# Shaping a minibinder against HupD

The target is HupD, a bacterial hydrogenase expression/formation protein, and the binder is a 64-residue helical miniprotein. Every structure and binding outcome here is computed, not measured in a laboratory.

Target sequence: MRVVILGIGNILMSDEGIGVHAVEALQQRFLLPDNVEVVDGGTTGMELLPDLQGAHDLIVIDAVRVGAAPGSVVRLEGEEVPAFFKTKLSPHQVGLCDVLAALRFSGGAPERVVLIGVQPVSLEMAMELSPDVAAKMDRVLELVTEELAAIGSPARARV

Starting binder: SPPSPEILSMIEPLAKVFAEMEDEKAVEAFKFIMKNYAEDEEDLEDWVEEFKKLYKQVREERAQ

A model of the two together, with the target as the first chain:
């Protein structure tokens, strides 16, 4: 069954880029099973529809505001995920919730959606993550690899 | 107003993904998703017309 790991965010805005940085780190550090596809989604847009259509499991990595301490790592699942992403939209940006809604209309929506989110510390215009968020990368990848193992598609660390 | 390049980049993938739906349901789904991006109903109606054009092109291409 097809599994998609989606990293989203804006790498020009410090911790807003955590999702993209994480999928890059995941590919650098792990060998993924053939049924697992990694997608660098950049800033979210409807152009993601072909990449997500027909995925059984979707694991999303993104910066999130959940009312936790800055730098907190959280896991959300199910109906919490689409509602949560509505808070990330600018007037000119399509949110992941709208992409998932489009898939539900067409019948190609994932059976399971998991969000692994990091509460941002810095939103300054910078290419690098804040030190606190960068220090959380190992924990983020641990959660992703735990999800993969739980769905029977375990990652293997690269030698 | 006609769709901007940004809006058009949203319309094109929706036309492809909705191509197998019934016409009325496809338009209804398109409006549901896009209404939050339109400043007024006139813009949304113009975007629906562009969607319908692309949607029909996709269906015609797949029928060949």
């Amino acid at each position: 069954m097809r599994v998609v790991i989606l990293g989203i965010g804006n790498i020009l805005m410090s911790d807003e880029g955590i999702g993209v940085h994480a999928v890059e780190a995941l590919q650098q550090r792990f060998l993924l099973p053939d049924n697992v596809e990694v997608v660098d989604g950049g800033t979210t847009g409807m152009e993601l529809l072909p990449d997500l259509q027909g995925a059984h499991d979707l694991i999303v990595i993104d910066a999130v505001r959940v009312g936790a301490a800055p730098g907190s790592v959280v896991r959300l699942e199910g109906e919490e995920v689409p509602a949560f992403f509505k808070t990330k939209l600018s007037p000119h940006q399509v949110g992941l919730c709208d992409v998932l809604a489009a898939l539900r209309f067409s019948g190609g929506a994932p059976e399971r959606v998991v969000l692994i989110g990091v509460q941002p510390v810095s939103l300054e215009m910078a290419m690098e993550l804040s030190p606190d968020v960068a220090a959380k990368m190992d924990r983020v990848l641990e959660l992703v690899t735990e999800e993969l193992a739980a769905i029977g598609s375990p990652a293997r660390a690269r030698v | 107003s006609p769709p901007s390049p940004e809006i058009l980049s949203m319309i094109e993938p929706l036309a492809k993904v909705f191509a197998e739906m019934e016409d009325e349901k496809a338009v209804e789904a398109f409006k549901f998703i896009m209404k939050n991006y339109a400043e007024d109903e006139e813009d949304l109606e113009d975007w629906v017309e562009e969607f319908k054009k692309l949607y029909k092109q996709v269906r015609e291409e797949r029928a060949q």

The binder lays two helices against HupD. On helix 1, Met10, Pro13 and Leu14 gather around target Met46, while Val17 meets target Leu49 and Gln53. Binder Phe18, the loop residue Met21, and Ala29, Phe32 and Ile33 of helix 2 surround target Phe105. Binder Tyr37 hydrogen-bonds to target Asp98.

Each variant mutates the reference, meaning the best design so far, and is compared with it.

## 1. V17A+F18L+Y37H

Problem: True or false: V17A+F18L+Y37H is predicted to bind less tightly than the reference.

Solution: True, far less tightly, and it has no reliable pose. All three binder side chains shrink. Val17 touched target Leu49 and Gln53, Phe18 covered Ala102, Phe105 and Ser106, and Tyr37 reached Val94 and Asp98. The shorter replacements probably leave gaps, and histidine may fall short of the hydrogen bond to Asp98.

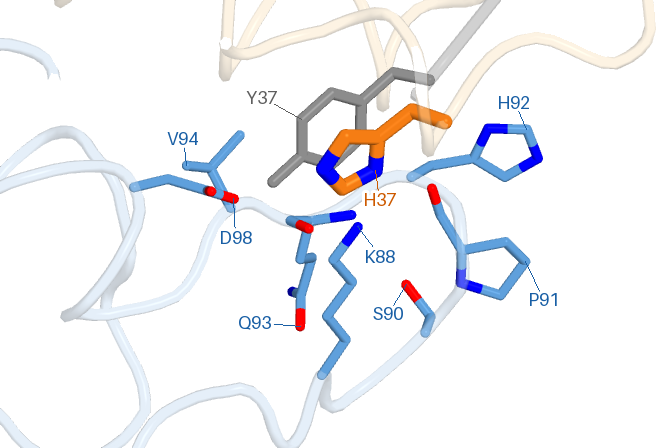
Y37H near target Val94 and Asp98, with the old side chain gray, the new one orange and target residues blue. Each close-up shows one of several predicted models, with close polar atoms joined by dashes; the discussion ignores those that don't recur across predictions.

## 2. P13Y+L14M+A29S

Problem: Which is predicted to bind more strongly, P13Y+L14M+A29S or the reference?

Solution: The reference, by a wide margin. Binder Pro13 and Leu14 rested on target Met46, and Ala29 on Phe105. The variant's placement is uncertain, but tyrosine may crowd a spot that held compact proline, and serine brings a hydroxyl to a nonpolar contact.

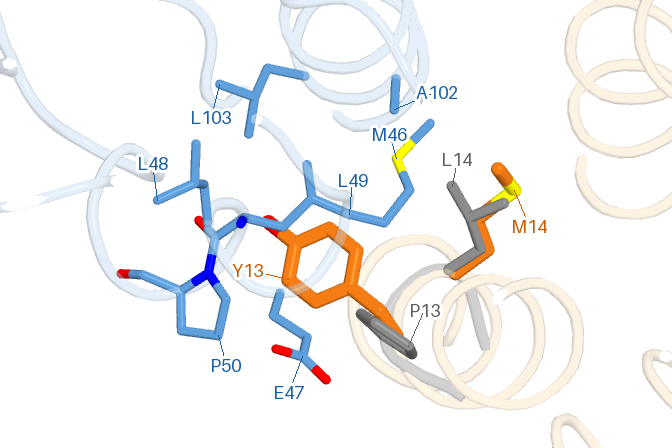
P13Y and L14M laid onto the reference pose, near target Met46, Glu47 and Leu49.

## 3. P13I+M21E+A29K

Problem: What is your best estimate: does P13I+M21E+A29K strengthen, weaken or preserve binding?

Solution: It weakens binding greatly, by this estimate, leaving no trustworthy pose. Binder Met21 and Ala29 both touched target Phe105, and charged replacements would be costly to bury there. Isoleucine also changes the shape presented to target Met46 and Glu47.

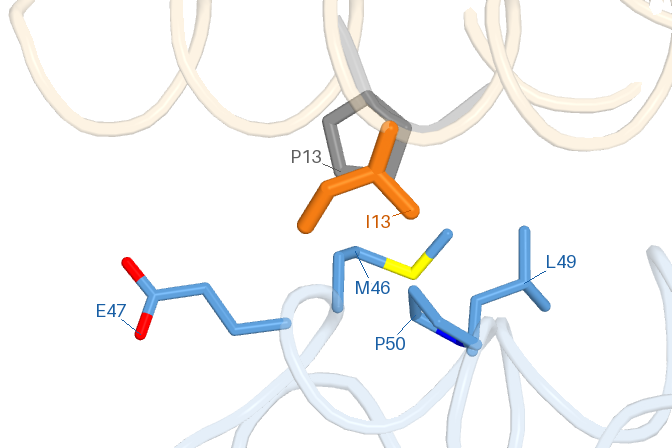
P13I near target Met46 and Glu47.

## 4. P13N+L14Y+M21L

Problem: I'm curious: is P13N+L14Y+M21L expected to hold the target more firmly than the reference does?

Solution: No, the prediction is much less firmly, with no settled pose. Polar asparagine and bulky tyrosine may fit poorly where binder Pro13 and Leu14 met target Met46. Leucine keeps position 21 nonpolar but has less reach toward target Phe105.

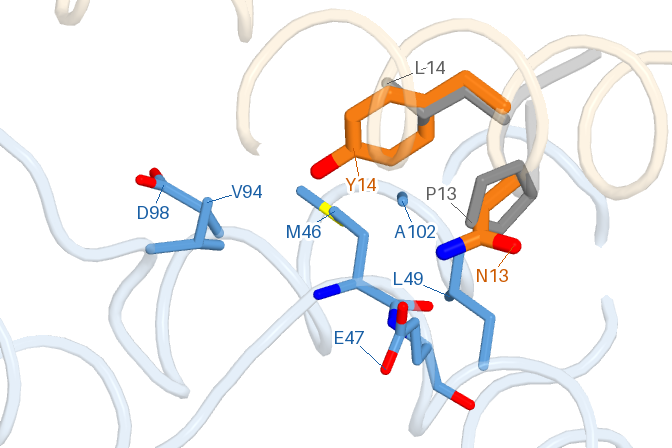
L14Y and P13N laid onto the reference pose, near target Met46, Glu47 and Leu49.

## 5. M10Y+V17H+F32Y

Problem: Is M10Y+V17H+F32Y going to bind worse in the prediction?

Solution: No, it is predicted to bind better, and it becomes the reference. Binder Tyr10 keeps methionine's contact with target Met46 and trades Val94 for a hydrogen bond to Asp98. Binder His17 still touches target Leu49, reaches Ala102, and hydrogen-bonds to Gln53 and Ser106. Binder Tyr32 stays on target Phe105.

Meanwhile, binder Leu14, Phe18 and Ile33 lose touch with target Leu49, Ser106 and Phe105, respectively. Rings that both pack and hydrogen-bond plausibly outweigh those losses, though no single mutation can take the credit.

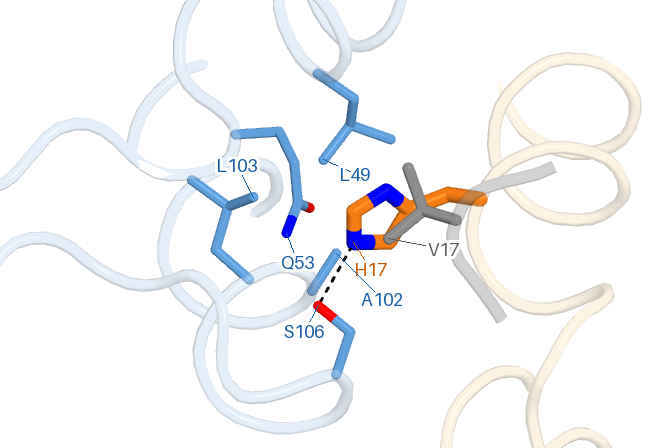
V17H near target Leu49, Gln53, Ala102 and Ser106.

## 6. P13R+H17F+I33K

Problem: Is predicted binding preserved, improved or reduced following P13R+H17F+I33K?

Solution: Sharply reduced, with no dependable pose. Phenylalanine cannot make the hydrogen bonds of binder His17. Lysine puts a charge where binder Ile33 lay against target Asp98, Ala101 and Ala102. Although target Asp98 and Glu47 might attract the new lysine and arginine, any such benefit seems outweighed.

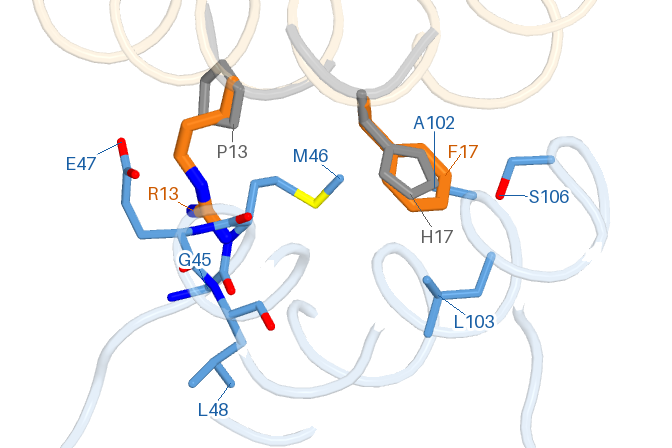
H17F and P13R laid onto the reference pose, near target Met46, Glu47, Ala102 and Ser106.

## 7. Y10M+D23I+Y32E

Problem: True or false: Y10M+D23I+Y32E is predicted to bind less tightly than the reference.

Solution: True, by a large margin, and its position is unclear. Restoring binder Met10 removes a hydrogen-bond donor for target Asp98, but the starting design docked with methionine. A likelier problem is glutamate replacing the ring against target Phe105. Binder Asp23 had no steady contact.

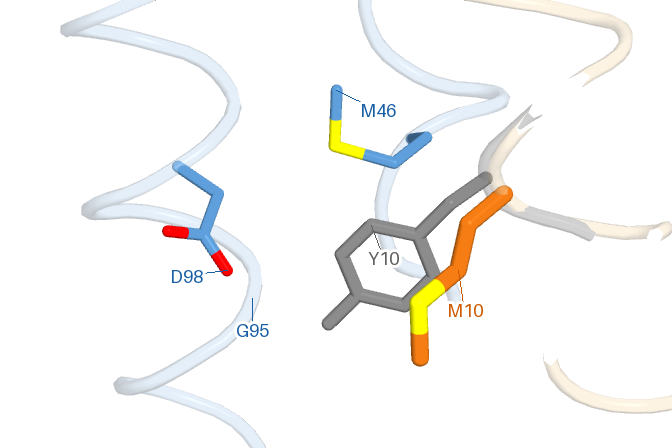
Y10M laid onto the reference pose, near target Met46, Gly95 and Asp98.

## 8. L54I+Y55K+Q57E

Problem: Rank L54I+Y55K+Q57E against the reference: which is expected to bind more strongly?

Solution: The variant appears stronger in the prediction and becomes the reference. All three positions lie on binder helix 3, with no steady target contact before or after. Contacts do not explain the gain, though an effect on the binder's own fold is possible.

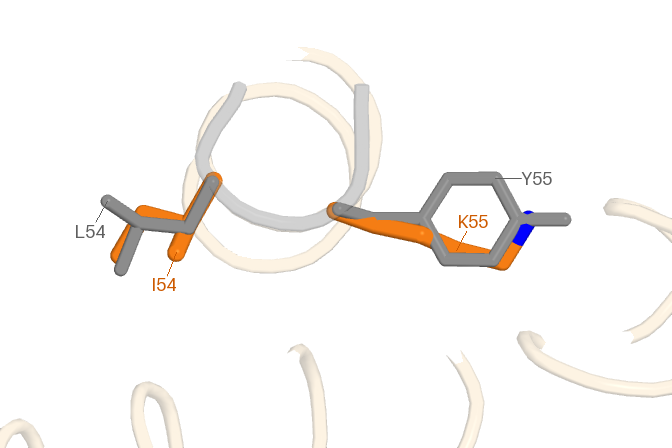
L54I and Y55K, with no target residue close enough to be drawn.

## 9. P13Y+I33M+Y37P

Problem: Would you estimate that P13Y+I33M+Y37P strengthens, weakens or preserves binding?

Solution: It weakens binding severely, by this estimate, and no convincing pose emerges. Proline removes binder Tyr37's hydrogen bond to target Asp98 and may distort helix 2. Flexible methionine may also fit target Ala101 and Ala102 less snugly than isoleucine did, while tyrosine adds bulk beside target Met46.

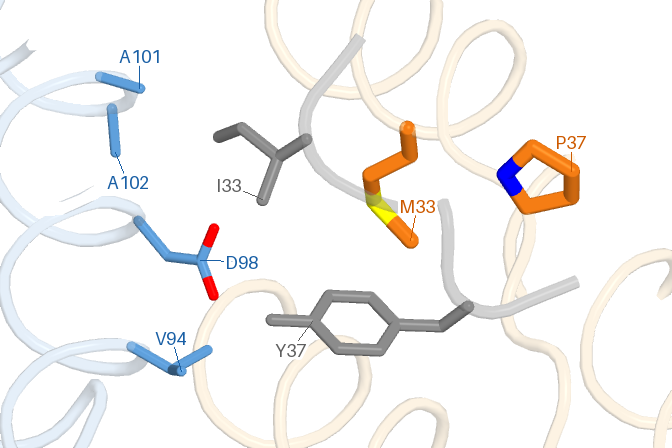
I33M and Y37P laid onto the reference pose, near target Val94, Asp98, Ala101 and Ala102.

## 10. H17I+F18E+Y32F

Problem: I'd appreciate your insight: should we expect H17I+F18E+Y32F to grip more firmly than the reference?

Solution: No, far less firmly in the prediction, and the pose is unresolved. Isoleucine gives up binder His17's hydrogen bond to target Ser106, and glutamate puts a charge where binder Phe18 covered target Ala102 and Phe105. Y32F restores a starting residue, so it seems the least likely cause.

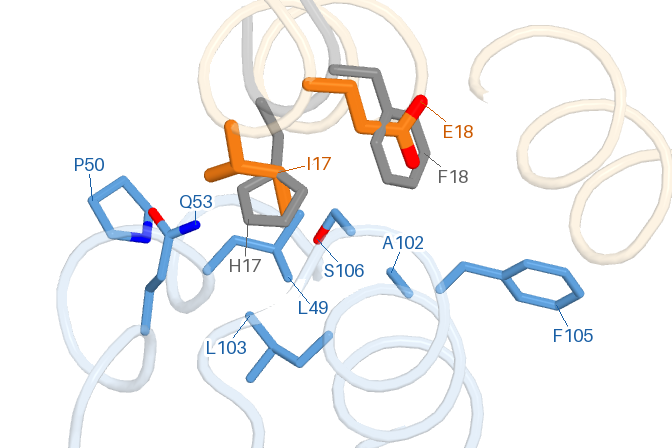
H17I and F18E near target Leu49, Ala102, Phe105 and Ser106.

## 11. E12K+F30V+D43E

Problem: Is E12K+F30V+D43E predicted to bind worse?

Solution: No, better, so it is carried forward as the reference. The mutations fall one on each binder helix, and neither the old nor the new side chains steadily touch the target. Charge or internal packing may matter, but the contacts offer no explanation.

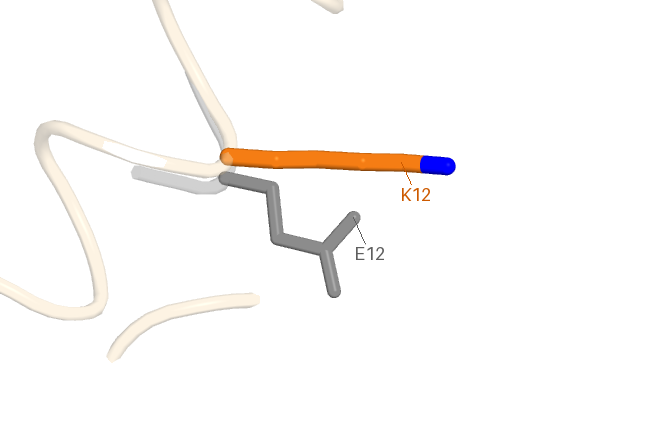
E12K, with no target residue near enough to be drawn.

## 12. E6I+L14V+Y32W

Problem: Does E6I+L14V+Y32W preserve, improve or reduce computed binding?

Solution: It reduces it greatly. Binder Val14 still touches target Met46, Trp32 adds target Ala101 to its Phe105 contact, and position 6 stays off the interface. Binder His17 gains a hydrogen bond to target Gln53 but loses Ala102, and binder Phe18 regains target Ser106.

These contacts do not readily explain the drop. Smaller valine and larger tryptophan may shift how the helices sit, so extra contacts need not mean a better fit.

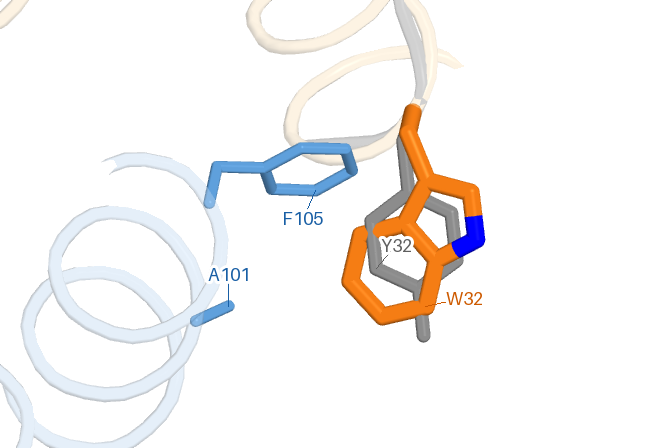
Y32W near target Ala101 and Phe105.

## 13. E6L+Y10W+L14E

Problem: True or false: E6L+Y10W+L14E is predicted to bind less tightly than the reference.

Solution: True, much less tightly, and it cannot be placed reliably. Glutamate puts a charge where binder Leu14 met nonpolar target Met46. Tryptophan lacks the hydroxyl that binder Tyr10 offered target Asp98. Both could contribute, whereas binder Glu6 had no steady contact to lose.

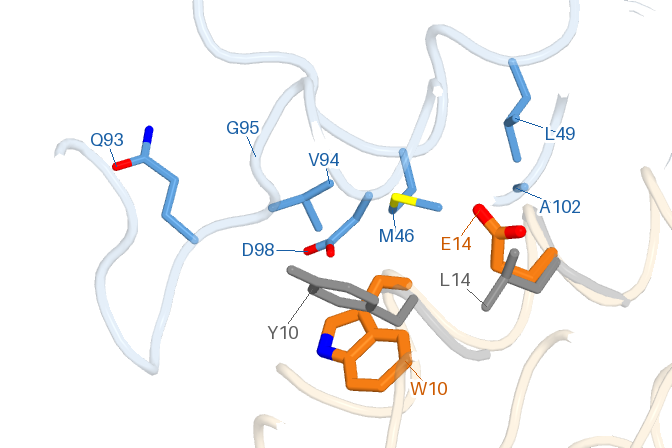
Y10W and L14E laid onto the reference pose, near target Met46, Leu49 and Asp98.

## 14. A29K+I33V+L44E

Problem: Which has the stronger predicted binding, A29K+I33V+L44E or the reference?

Solution: The reference, by far, and the variant finds no clear pose. Lysine may not fit where little binder Ala29 met target Phe105, and valine offers less surface to target Asp98, Ala101 and Ala102. Binder Leu44 lay off the interface, so glutamate there would probably act through the fold.

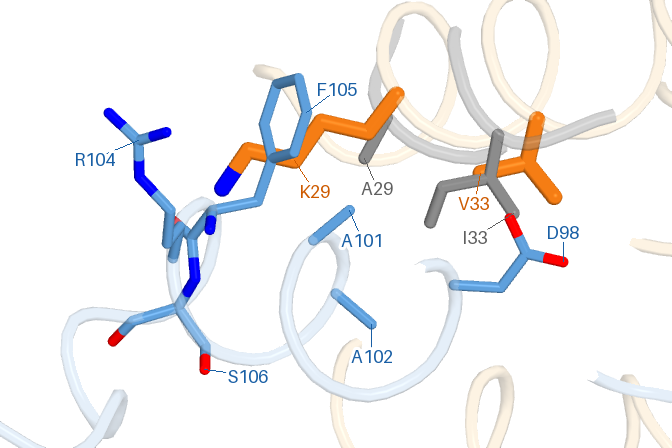
I33V and A29K laid onto the reference pose, near target Ala101, Ala102 and Phe105.

## 15. F18L+K25S+A29R

Problem: By your best estimate, does F18L+K25S+A29R strengthen, weaken or preserve binding?

Solution: It weakens predicted binding substantially, leaving the pose in doubt. Binder Lys25 only grazed target Phe105, but Phe18 and Ala29 sat against it. Leucine removes an aromatic partner, and arginine probably crowds the space that alanine occupied.

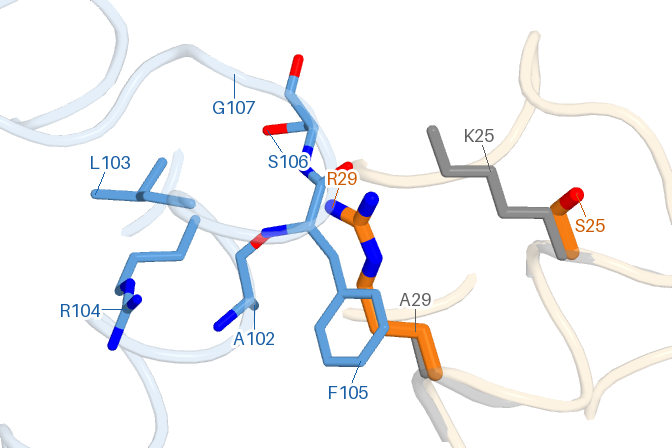
A29R and K25S laid onto the reference pose, near target Arg104, Phe105 and Ser106.

## 16. S9Y+F18Y+E28I

Problem: I wonder, is S9Y+F18Y+E28I expected to hold the target more firmly than the reference does?

Solution: No, the prediction is far less firmly. Binder Tyr18 keeps phenylalanine's contacts, adds target Ser106 and hydrogen-bonds to the backbone of target Ala102, while binder His17 loses touch with Ala102. Binder Ile28 only brushes target Phe105, which Glu28 lay against. Binder Tyr9 skims target Met46, as serine did, plus Pro91 and His92.

The new hydrogen bond may not repay the cost of burying a hydroxyl and loosening nearby packing.

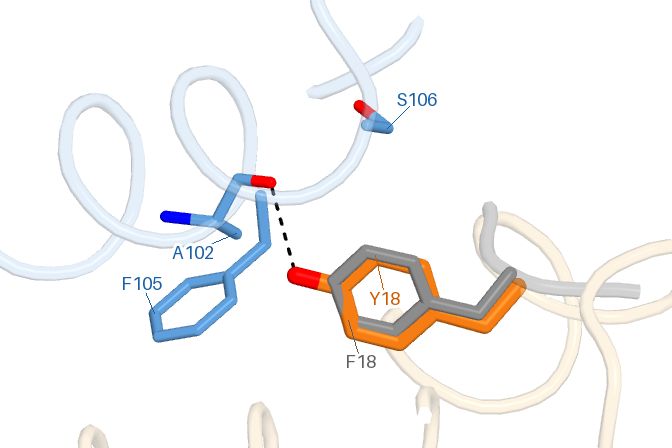
F18Y near target Ala102, Phe105 and Ser106.

## 17. Y10N+L14Y+Y37A

Problem: Is Y10N+L14Y+Y37A going to bind worse, as modelled?

Solution: Yes, far worse in the prediction, with no credible pose. Both binder tyrosines that hydrogen-bonded to target Asp98 are gone. Asparagine is probably too short to substitute, and alanine has no side-chain donor. Tyrosine at position 14 may also crowd target Met46.

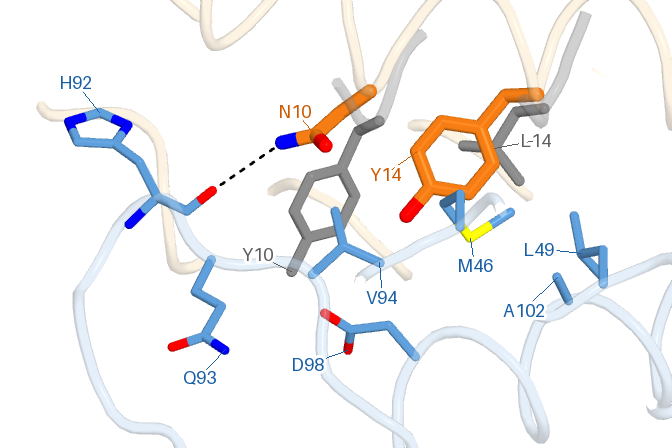
Y10N and L14Y near target Met46, Leu49 and Asp98.

## The resulting design

The best design is variant 11, which carries M10Y+V17H+F32Y, L54I+Y55K+Q57E and E12K+F30V+D43E. It is predicted to bind far better than the start, and its interface is modelled with confidence.

Final binder: SPPSPEILSYIKPLAKHFAEMEDEKAVEAVKYIMKNYAEDEEELEDWVEEFKKIKKEVREERAQ

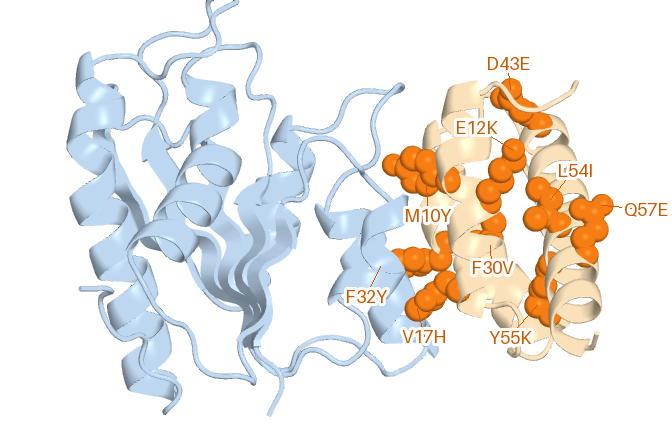
The final complex, with the target pale blue, the binder pale orange and side chains that differ from the start shown as orange spheres.

## What HupD wants from a binder

The predictions favor close nonpolar packing around target Met46 and Phe105, supported by hydrogen bonds to Asp98 and Ser106. Because mutations came in threes, each positional preference is an inference.

On binder helix 1, the favored residues are compact Pro13 and nonpolar Leu14 against target Met46, His17 spanning target Leu49, Ala102 and Ser106, and Phe18 over target Ala102 and Phe105. Binder Tyr10 and Tyr37 both offer hydroxyls to target Asp98.

On helix 2, target Phe105 suits a small residue at position 29 and a single aromatic ring at 32, with Glu28 alongside. Binder Ile33 covers target Ala101 and Ala102, and the loop's Met21 rests on target Ser106.

The predictions argue against charges at binder positions 13, 14, 18, 21, 29, 32 and 33, against added bulk at 13, 14 and 29, and against giving up the hydrogen bonds at 10, 17 and 37. Positions away from the interface are worth exploring, since two sets of such mutations improved predicted binding.